Reading an antibody interface, mutation by mutation

The starting design is an antibody Fv whose VH and VL chains both sit against the target, a bacterial pyridoxamine 5'-phosphate oxidase N-terminal domain-containing protein.

Target: MADIPAGFLDLLTQKKAFASLATIQPDGSPQVTPVWFDYTNGVIRVNTAKGRVKARNLSKGAKVALSIMDPDNAYRYIQIRGTVTNETVDGADAHIDSLAKKYIGQDTYPWRGPNETRVMYEITPSATHTMG

Starting design: VH: QVQLQQSGPRLVRPSQTLSLTCAISGDSVSSSGVYWSWIRQSPSRGLEWLGRTTLSDKRFDDYAVSVKSRITVNPDTSRNQFTLQLNSVTPEDTALYYCARTDSTKKKPTFAFDYWGQGTLVTVSS VL: QSALTQPASVSGSPGQSITISCTGTSSDDDDEPLFSWYQQHPDKAPKVLLYEASKRASGVSSRFSGSKSGNTASLTISGLQAEDQADYHCSSFFLFILYVFGGGTKLTVL

Here is the predicted structure of the unmutated complex.
Amino acid sequence: MADIPAGFLDLLTQKKAFASLATIQPDGSPQVTPVWFDYTNGVIRVNTAKGRVKARNLSKGAKVALSIMDPDNAYRYIQIRGTVTNETVDGADAHIDSLAKKYIGQDTYPWRGPNETRVMYEITPSATHTMG
Amino acid sequence: QVQLQQSGPRLVRPSQTLSLTCAISGDSVSSSGVYWSWIRQSPSRGLEWLGRTTLSDKRFDDYAVSVKSRITVNPDTSRNQFTLQLNSVTPEDTALYYCARTDSTKKKPTFAFDYWGQGTLVTVSS
Amino acid sequence: QSALTQPASVSGSPGQSITISCTGTSSDDDDEPLFSWYQQHPDKAPKVLLYEASKRASGVSSRFSGSKSGNTASLTISGLQAEDQADYHCSSFFLFILYVFGGGTKLTVL
Repeated sequence: MADIPAGFLDLLTQKKAFASLATIQPDGSPQVTPVWFDYTNGVIRVNTAKGRVKARNLSKGAKVALSIMDPDNAYRYIQIRGTVTNETVDGADAHIDSLAKKYIGQDTYPWRGPNETRVMYEITPSATHTMG
Repeated sequence: QVQLQQSGPRLVRPSQTLSLTCAISGDSVSSSGVYWSWIRQSPSRGLEWLGRTTLSDKRFDDYAVSVKSRITVNPDTSRNQFTLQLNSVTPEDTALYYCARTDSTKKKPTFAFDYWGQGTLVTVSS
Repeated sequence: QSALTQPASVSGSPGQSITISCTGTSSDDDDEPLFSWYQQHPDKAPKVLLYEASKRASGVSSRFSGSKSGNTASLTISGLQAEDQADYHCSSFFLFILYVFGGGTKLTVL
């Protein structure tokens, strides 16, 4: 478990930054996508729906990486390497709603399907690298 | 029902600030789940989204990376309008400017621009 | 250049059907791309035709239909009429915040 450097914690907790989340597919090839996230209790949380490609790549124990660039300064960022240490449906609906509030100012996530099950993934940092 | 009426100068000198106003009738700039955007159109770039503002519990603003350092979109609840400010303009900012609305209040929100202003052609020239 | 690719022009005769394509990049964040289509007559503001790839906006004729396959949306106009001669724009947005437009397609009705 690695601490986030205090001088970069604002990118995870204060600023409306997106994370470029890198995952490894079953065939070993990488995938990188921008995601909404938050940071609480020492873990990074992301949210997706069951059955999506990203959900299959985020199995517990999966190695992942994130790049979080300062939205106000392209030369300032934090790289985080980590492991998926939890996946849960408990609280996942509230979590995606909280991300909608953070990123788009809506109290509820507007793109929920009627048969969709949201899943929250916790990523525990193991290493960090910073610039800026 | 909803109408967006634009106003502002048609000629702006390089290095100055472009300021446009969009007056809203039939809706409120502070309506929950509603976003107010500025979009411009030029022959070389087509339609280009510049930024948006929304008022919910508090103000949320989002800006296109290409203009983020120069743009502000301001809501004004007392006049029921919102404004565009684009600083340090150059001739490349010459375009037809539109304001537009997005409504996201339904469970499957459109997130499309359902109402547009009439357009304001702004020329940036000395 | 635009992240959404449209043909620059298409043409058709009255009564024909035509299709305009809009190809973007797929999103892996598990939510499908939200394509919208706009009609723009000369010297007029764009007018929304379709949202969520295939849903018609209020007051839009059933002659306008849409579909999506992967990261390609299609607008089909059946029973072409002279007033359909216009520019057609597709759009999508990234992370529910950032909007992109295609380069536009000029439809000529001959």

Binder residues carry VH or VL, and numbering is sequential along each chain. VH hydrogen-bonds to target Ile104, Gly105 and Gln106 and forms salt bridges with target Lys16 and Lys101. The third VL loop lays hydrophobic side chains over target Phe18, Pro34 and Trp36, and both chains meet target Trp111. All structures and binding effects here are predicted, not measured.

1. What's the effect on binding of tryptophan in place of VH Tyr35? Prediction: neutral. Tyrosine hydrogen-bonds to target Gln106 and the Ile104 backbone, whereas tryptophan rests against Ile104. Packing may offset the lost bonds. The starting design stays.

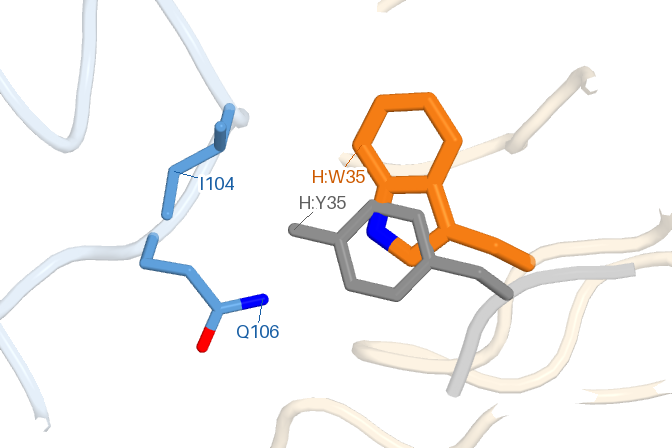
Tryptophan (orange) in place of VH Tyr35 (gray), with target Ile104 and Gln106 (blue). In every panel, a dashed line is a polar contact in that particular model; the text counts only contacts that most of the models share.

2. How would tyrosine in place of VH Ser56, with histidine in place of VL Asp28, change engagement with the target? Prediction: it weakens greatly. Serine hydrogen-bonds to the target Gly105 backbone, and aspartate to target Gln31. The variant cannot be placed reliably, and neither mutation can be blamed alone. Both are dropped.

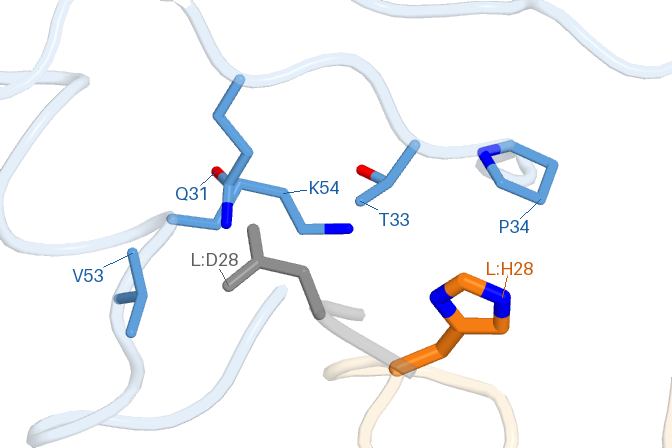
Histidine in place of VL Asp28, with target Gln31, Val53 and Lys54.

3. Is binding preserved, improved or reduced with alanine in place of VH Phe111? Prediction: reduced. Phenylalanine, in the third VH loop, lies against target Trp111. The new pose is uncertain, but a methyl group probably offers too little hydrophobic surface to replace the ring.

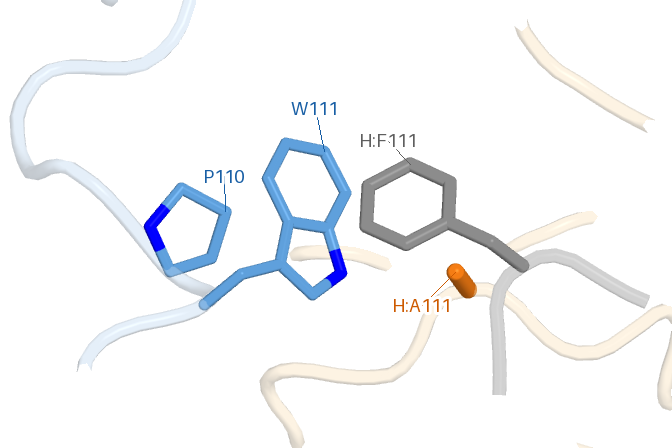
Alanine in place of VH Phe111, with target Pro110 and Trp111.

4. What's the verdict on tryptophan in place of VL Asp30? Prediction: unfavourable, with weaker binding. Aspartate, in the first VL loop, sits against target Lys54. Tryptophan instead hydrogen-bonds through its backbone to target Arg52. A bulky ring may suit this basic patch poorly.

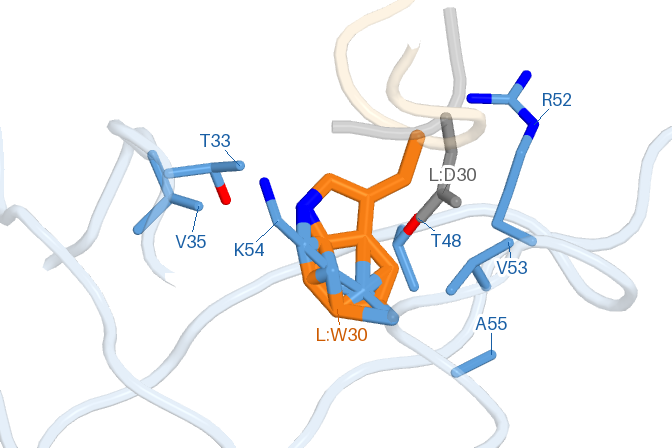
Tryptophan in place of VL Asp30, with target Arg52, Val53 and Lys54.

5. Imagine the best design so far with isoleucine in place of VL Asp28. How would its affinity compare? Prediction: roughly unchanged. The hydrogen bond to target Gln31 and contact with Val53 disappear without replacement, so they seem dispensable. The mutation is not kept.

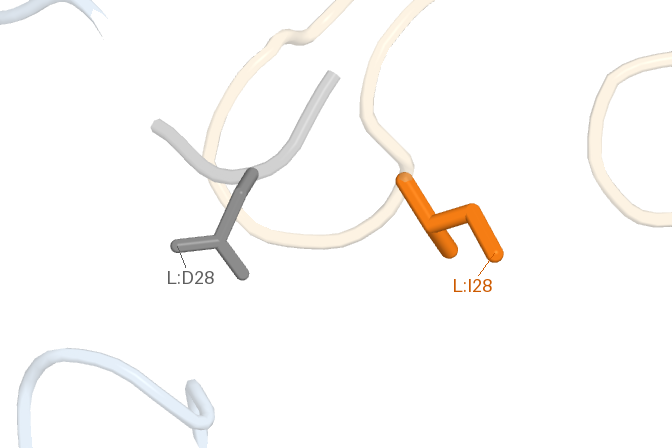
Isoleucine in place of VL Asp28, the old binder overlaid on the new pose, with no target residue close enough to draw.

6. What's the effect on binding of tyrosine in place of VH Phe60? Prediction: neutral. Either ring in this second VH loop position covers target Gly105, so the hydroxyl appears to add little, although the VL Leu95 backbone gains a hydrogen bond to target Trp36. Phenylalanine stays.

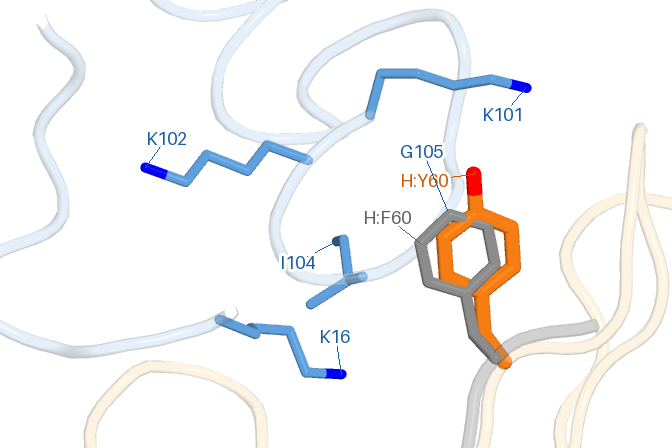
Tyrosine in place of VH Phe60, with target Lys16, Ile104 and Gly105.

7. How would leucine in place of VH Phe111, with serine in place of VL Asp30, change engagement? Prediction: it stays about the same. Leucine maintains contact with target Trp111, while serine leaves target Lys54 and grazes Arg52. A sizeable hydrophobic residue and a small polar one seem tolerable here, at least together. Neither is kept.

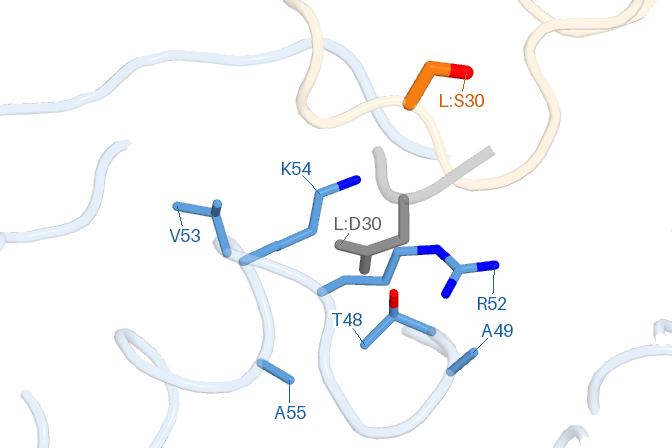
Serine in place of VL Asp30, with target Arg52, Val53 and Lys54.

8. Is binding preserved, improved or reduced with tyrosine in place of VH Lys107? Prediction: improved. Neither residue holds a lasting target contact, so the benefit is probably indirect. The pose shifts: VH Phe60 reaches target Ile104, VH Lys106 meets target Asp107, and VL Asp29 hydrogen-bonds to the target Lys54 backbone. VH Lys68 loses target Pro71, and VH Phe111 leaves target Trp111. This becomes the best design so far.

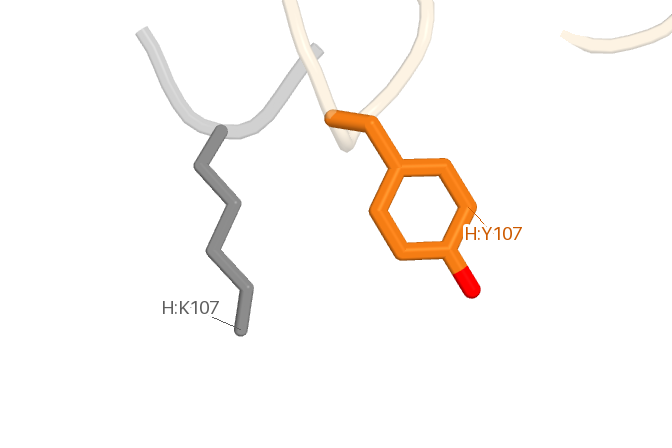
Tyrosine in place of VH Lys107, the old binder overlaid on the new pose, with no target residue close enough to draw.

9. What's the verdict on isoleucine in place of VL Phe96? Prediction: unfavourable, as binding weakens. In the shifted pose, phenylalanine spans target Phe18, Pro34, Val35 and Trp36. Isoleucine reaches only Phe18, suggesting that this patch needs a broad ring as well as hydrophobicity.

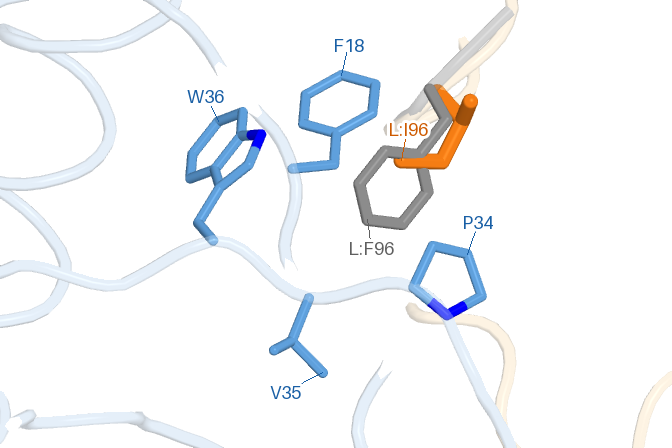
Isoleucine in place of VL Phe96, with target Phe18, Pro34, Val35 and Trp36.

10. Imagine glycine in place of VL Asp29 and methionine in place of VL Phe93. How would affinity compare with the best design so far? Prediction: lower. Glycine forfeits a salt bridge with target Lys54 and hydrogen bonds to target Gln31 and the Val53 and Lys54 backbones. Methionine merely brushes target Trp111, where phenylalanine covers both it and Pro110. The pose also moves, and either mutation could be responsible.

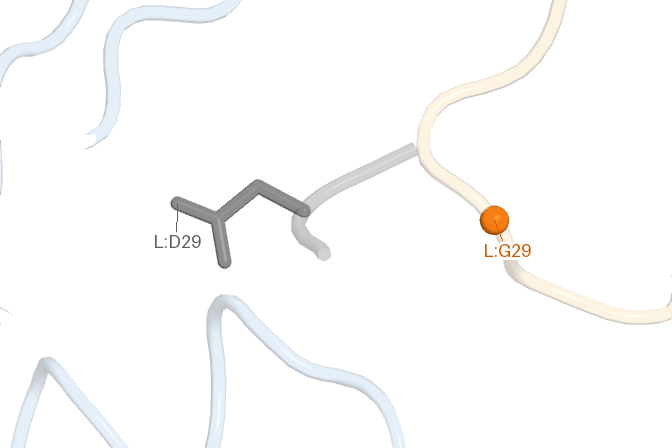
Glycine in place of VL Asp29, the old binder overlaid on the new pose, with no target residue close enough to draw.

11. What's the effect on binding of tyrosine in place of VL Leu34? Prediction: strongly negative. Leucine fits against target Pro110 and Trp111, while tyrosine retains only Trp111. The pose shifts, undoing the contacts with target Ile104 and Asp107 gained in trial 8. The larger side chain may not fit the earlier arrangement.

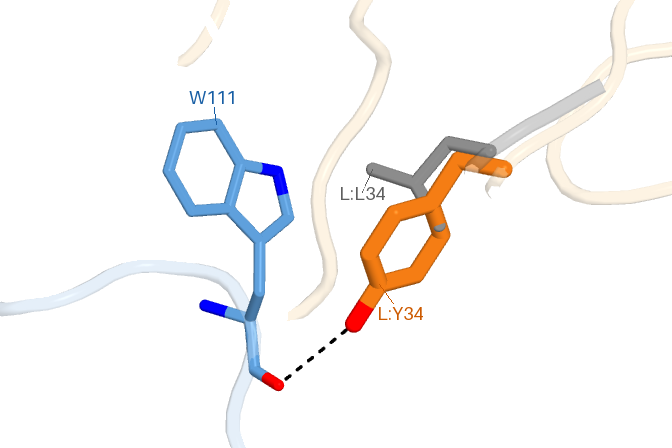
Tyrosine in place of VL Leu34, with target Trp111 and the old binder overlaid on the new pose.

12. How would leucine in place of VH Phe60 change engagement? Prediction: it weakens greatly. Phenylalanine now presses against target Lys16, Tyr103, Ile104 and Gly105, a surface that leucine only skims. Since tyrosine is tolerated in trial 6, a flat aromatic ring seems to be what matters.

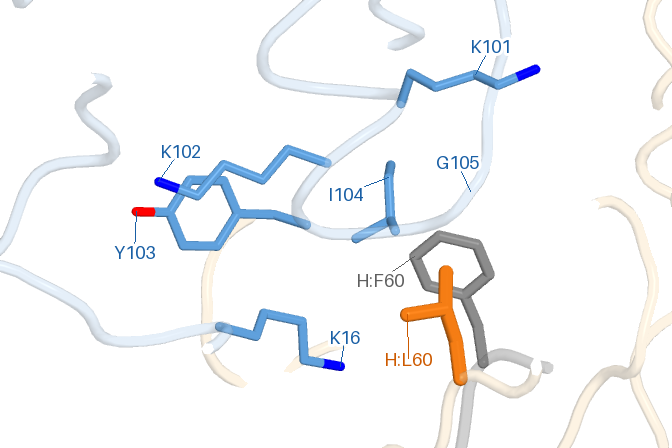
Leucine in place of VH Phe60, with target Lys16 and Lys101 through Gly105.

13. Is binding preserved, improved or reduced with glycine in place of VL Phe94? Prediction: greatly improved. Both residues make only glancing contact with target Trp111, which does not explain the gain. Elsewhere, VH Phe60 adds target Lys102 and VH Lys68 regains target Pro71, while VL Leu34 loses target Pro110. Removing the ring may let the loop settle. Glycine is carried forward.

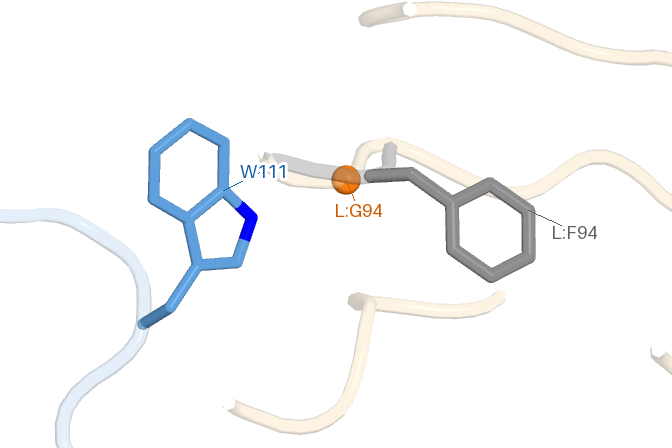
Glycine in place of VL Phe94, with target Trp111.

14. What's the verdict on phenylalanine in place of VH Tyr35, with proline in place of VL Leu95? Prediction: favourable, as binding improves. Phenylalanine gives up the hydrogen bond to the target Ile104 backbone. Proline keeps leucine's contacts with target Trp36 and Trp111 and adds a backbone hydrogen bond to Trp36. Their contributions cannot be separated, and both are carried forward.

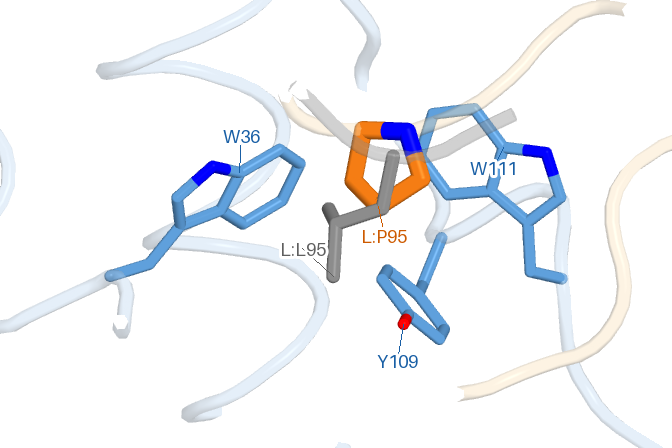
Proline in place of VL Leu95, with target Trp36, Tyr109 and Trp111.

15. Imagine the best design so far with histidine in place of VH Phe111. How would its affinity compare? Prediction: much lower. Phenylalanine now rests on target Gln106 and Pro110. The variant has no dependable pose, but given the earlier tolerance of leucine, histidine is probably too polar.

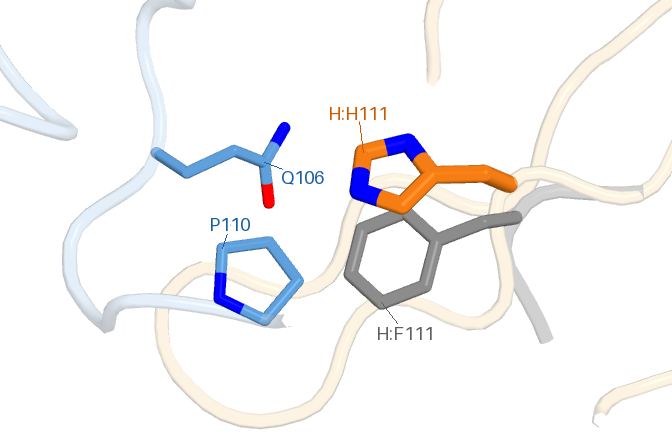
Histidine in place of VH Phe111, overlaid on the earlier design's pose, with target Gln106 and Pro110.

16. What's the effect on binding of methionine in place of VL Pro95? Prediction: neutral. Methionine loses the backbone hydrogen bond to target Trp36 but covers Tyr109 as well as Trp36 and Trp111. Proline's rigid ring therefore seems inessential, though it stays.

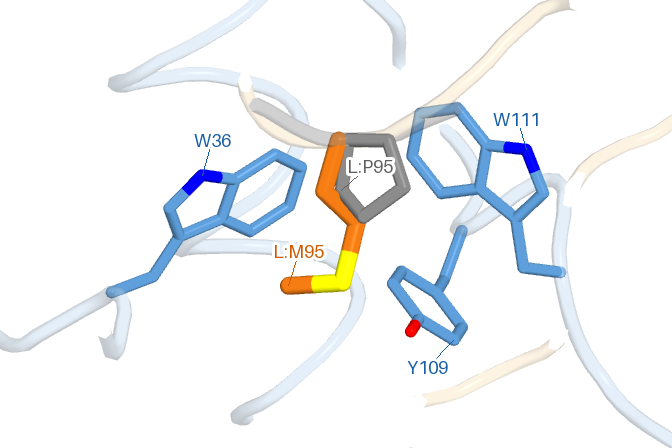
Methionine in place of VL Pro95, with target Trp36, Tyr109 and Trp111.

The best design overall comes from trial 14: VH: QVQLQQSGPRLVRPSQTLSLTCAISGDSVSSSGVFWSWIRQSPSRGLEWLGRTTLSDKRFDDYAVSVKSRITVNPDTSRNQFTLQLNSVTPEDTALYYCARTDSTKYKPTFAFDYWGQGTLVTVSS VL: QSALTQPASVSGSPGQSITISCTGTSSDDDDEPLFSWYQQHPDKAPKVLLYEASKRASGVSSRFSGSKSGNTASLTISGLQAEDQADYHCSSFGPFILYVFGGGTKLTVL

It carries VH Phe35 and Tyr107 with VL Gly94 and Pro95, and is predicted to bind far better than the start, with a confidently modelled interface.

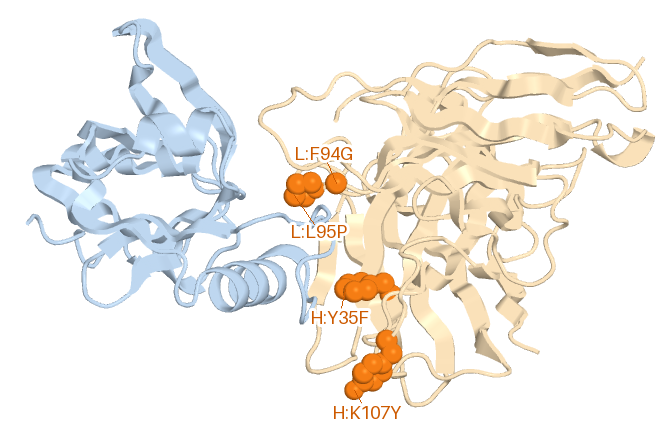
The final complex, with the target pale blue, the binder pale orange and side chains that differ from the start as orange spheres.

What does this target want from a binder? The predictions favour aromatic rings at VH position 60, against target Lys16 and Lys102 through Gly105, and at VL position 96, against target Phe18 and Pro34 through Trp36. Around target Pro110 and Trp111, they favour VL Leu34 and a sizeable hydrophobic residue at VH position 111, with VL Phe93 alongside. VL position 95 accepts proline or methionine.

Acidic side chains supply the modelled salt bridges: VH Asp57 and Asp62 meet target Lys101 and Lys16, while VL Asp29, Asp30 and Asp31 face the basic patch of target Arg52, Lys54 and Arg118. VH Tyr107 and VL Gly94 are favoured despite little direct contact.

The predictions argue against trading the rings at VH 60 or VL 96 for aliphatic side chains, putting alanine or histidine at VH 111, or placing bulky aromatics at VL 30, 34 or 94.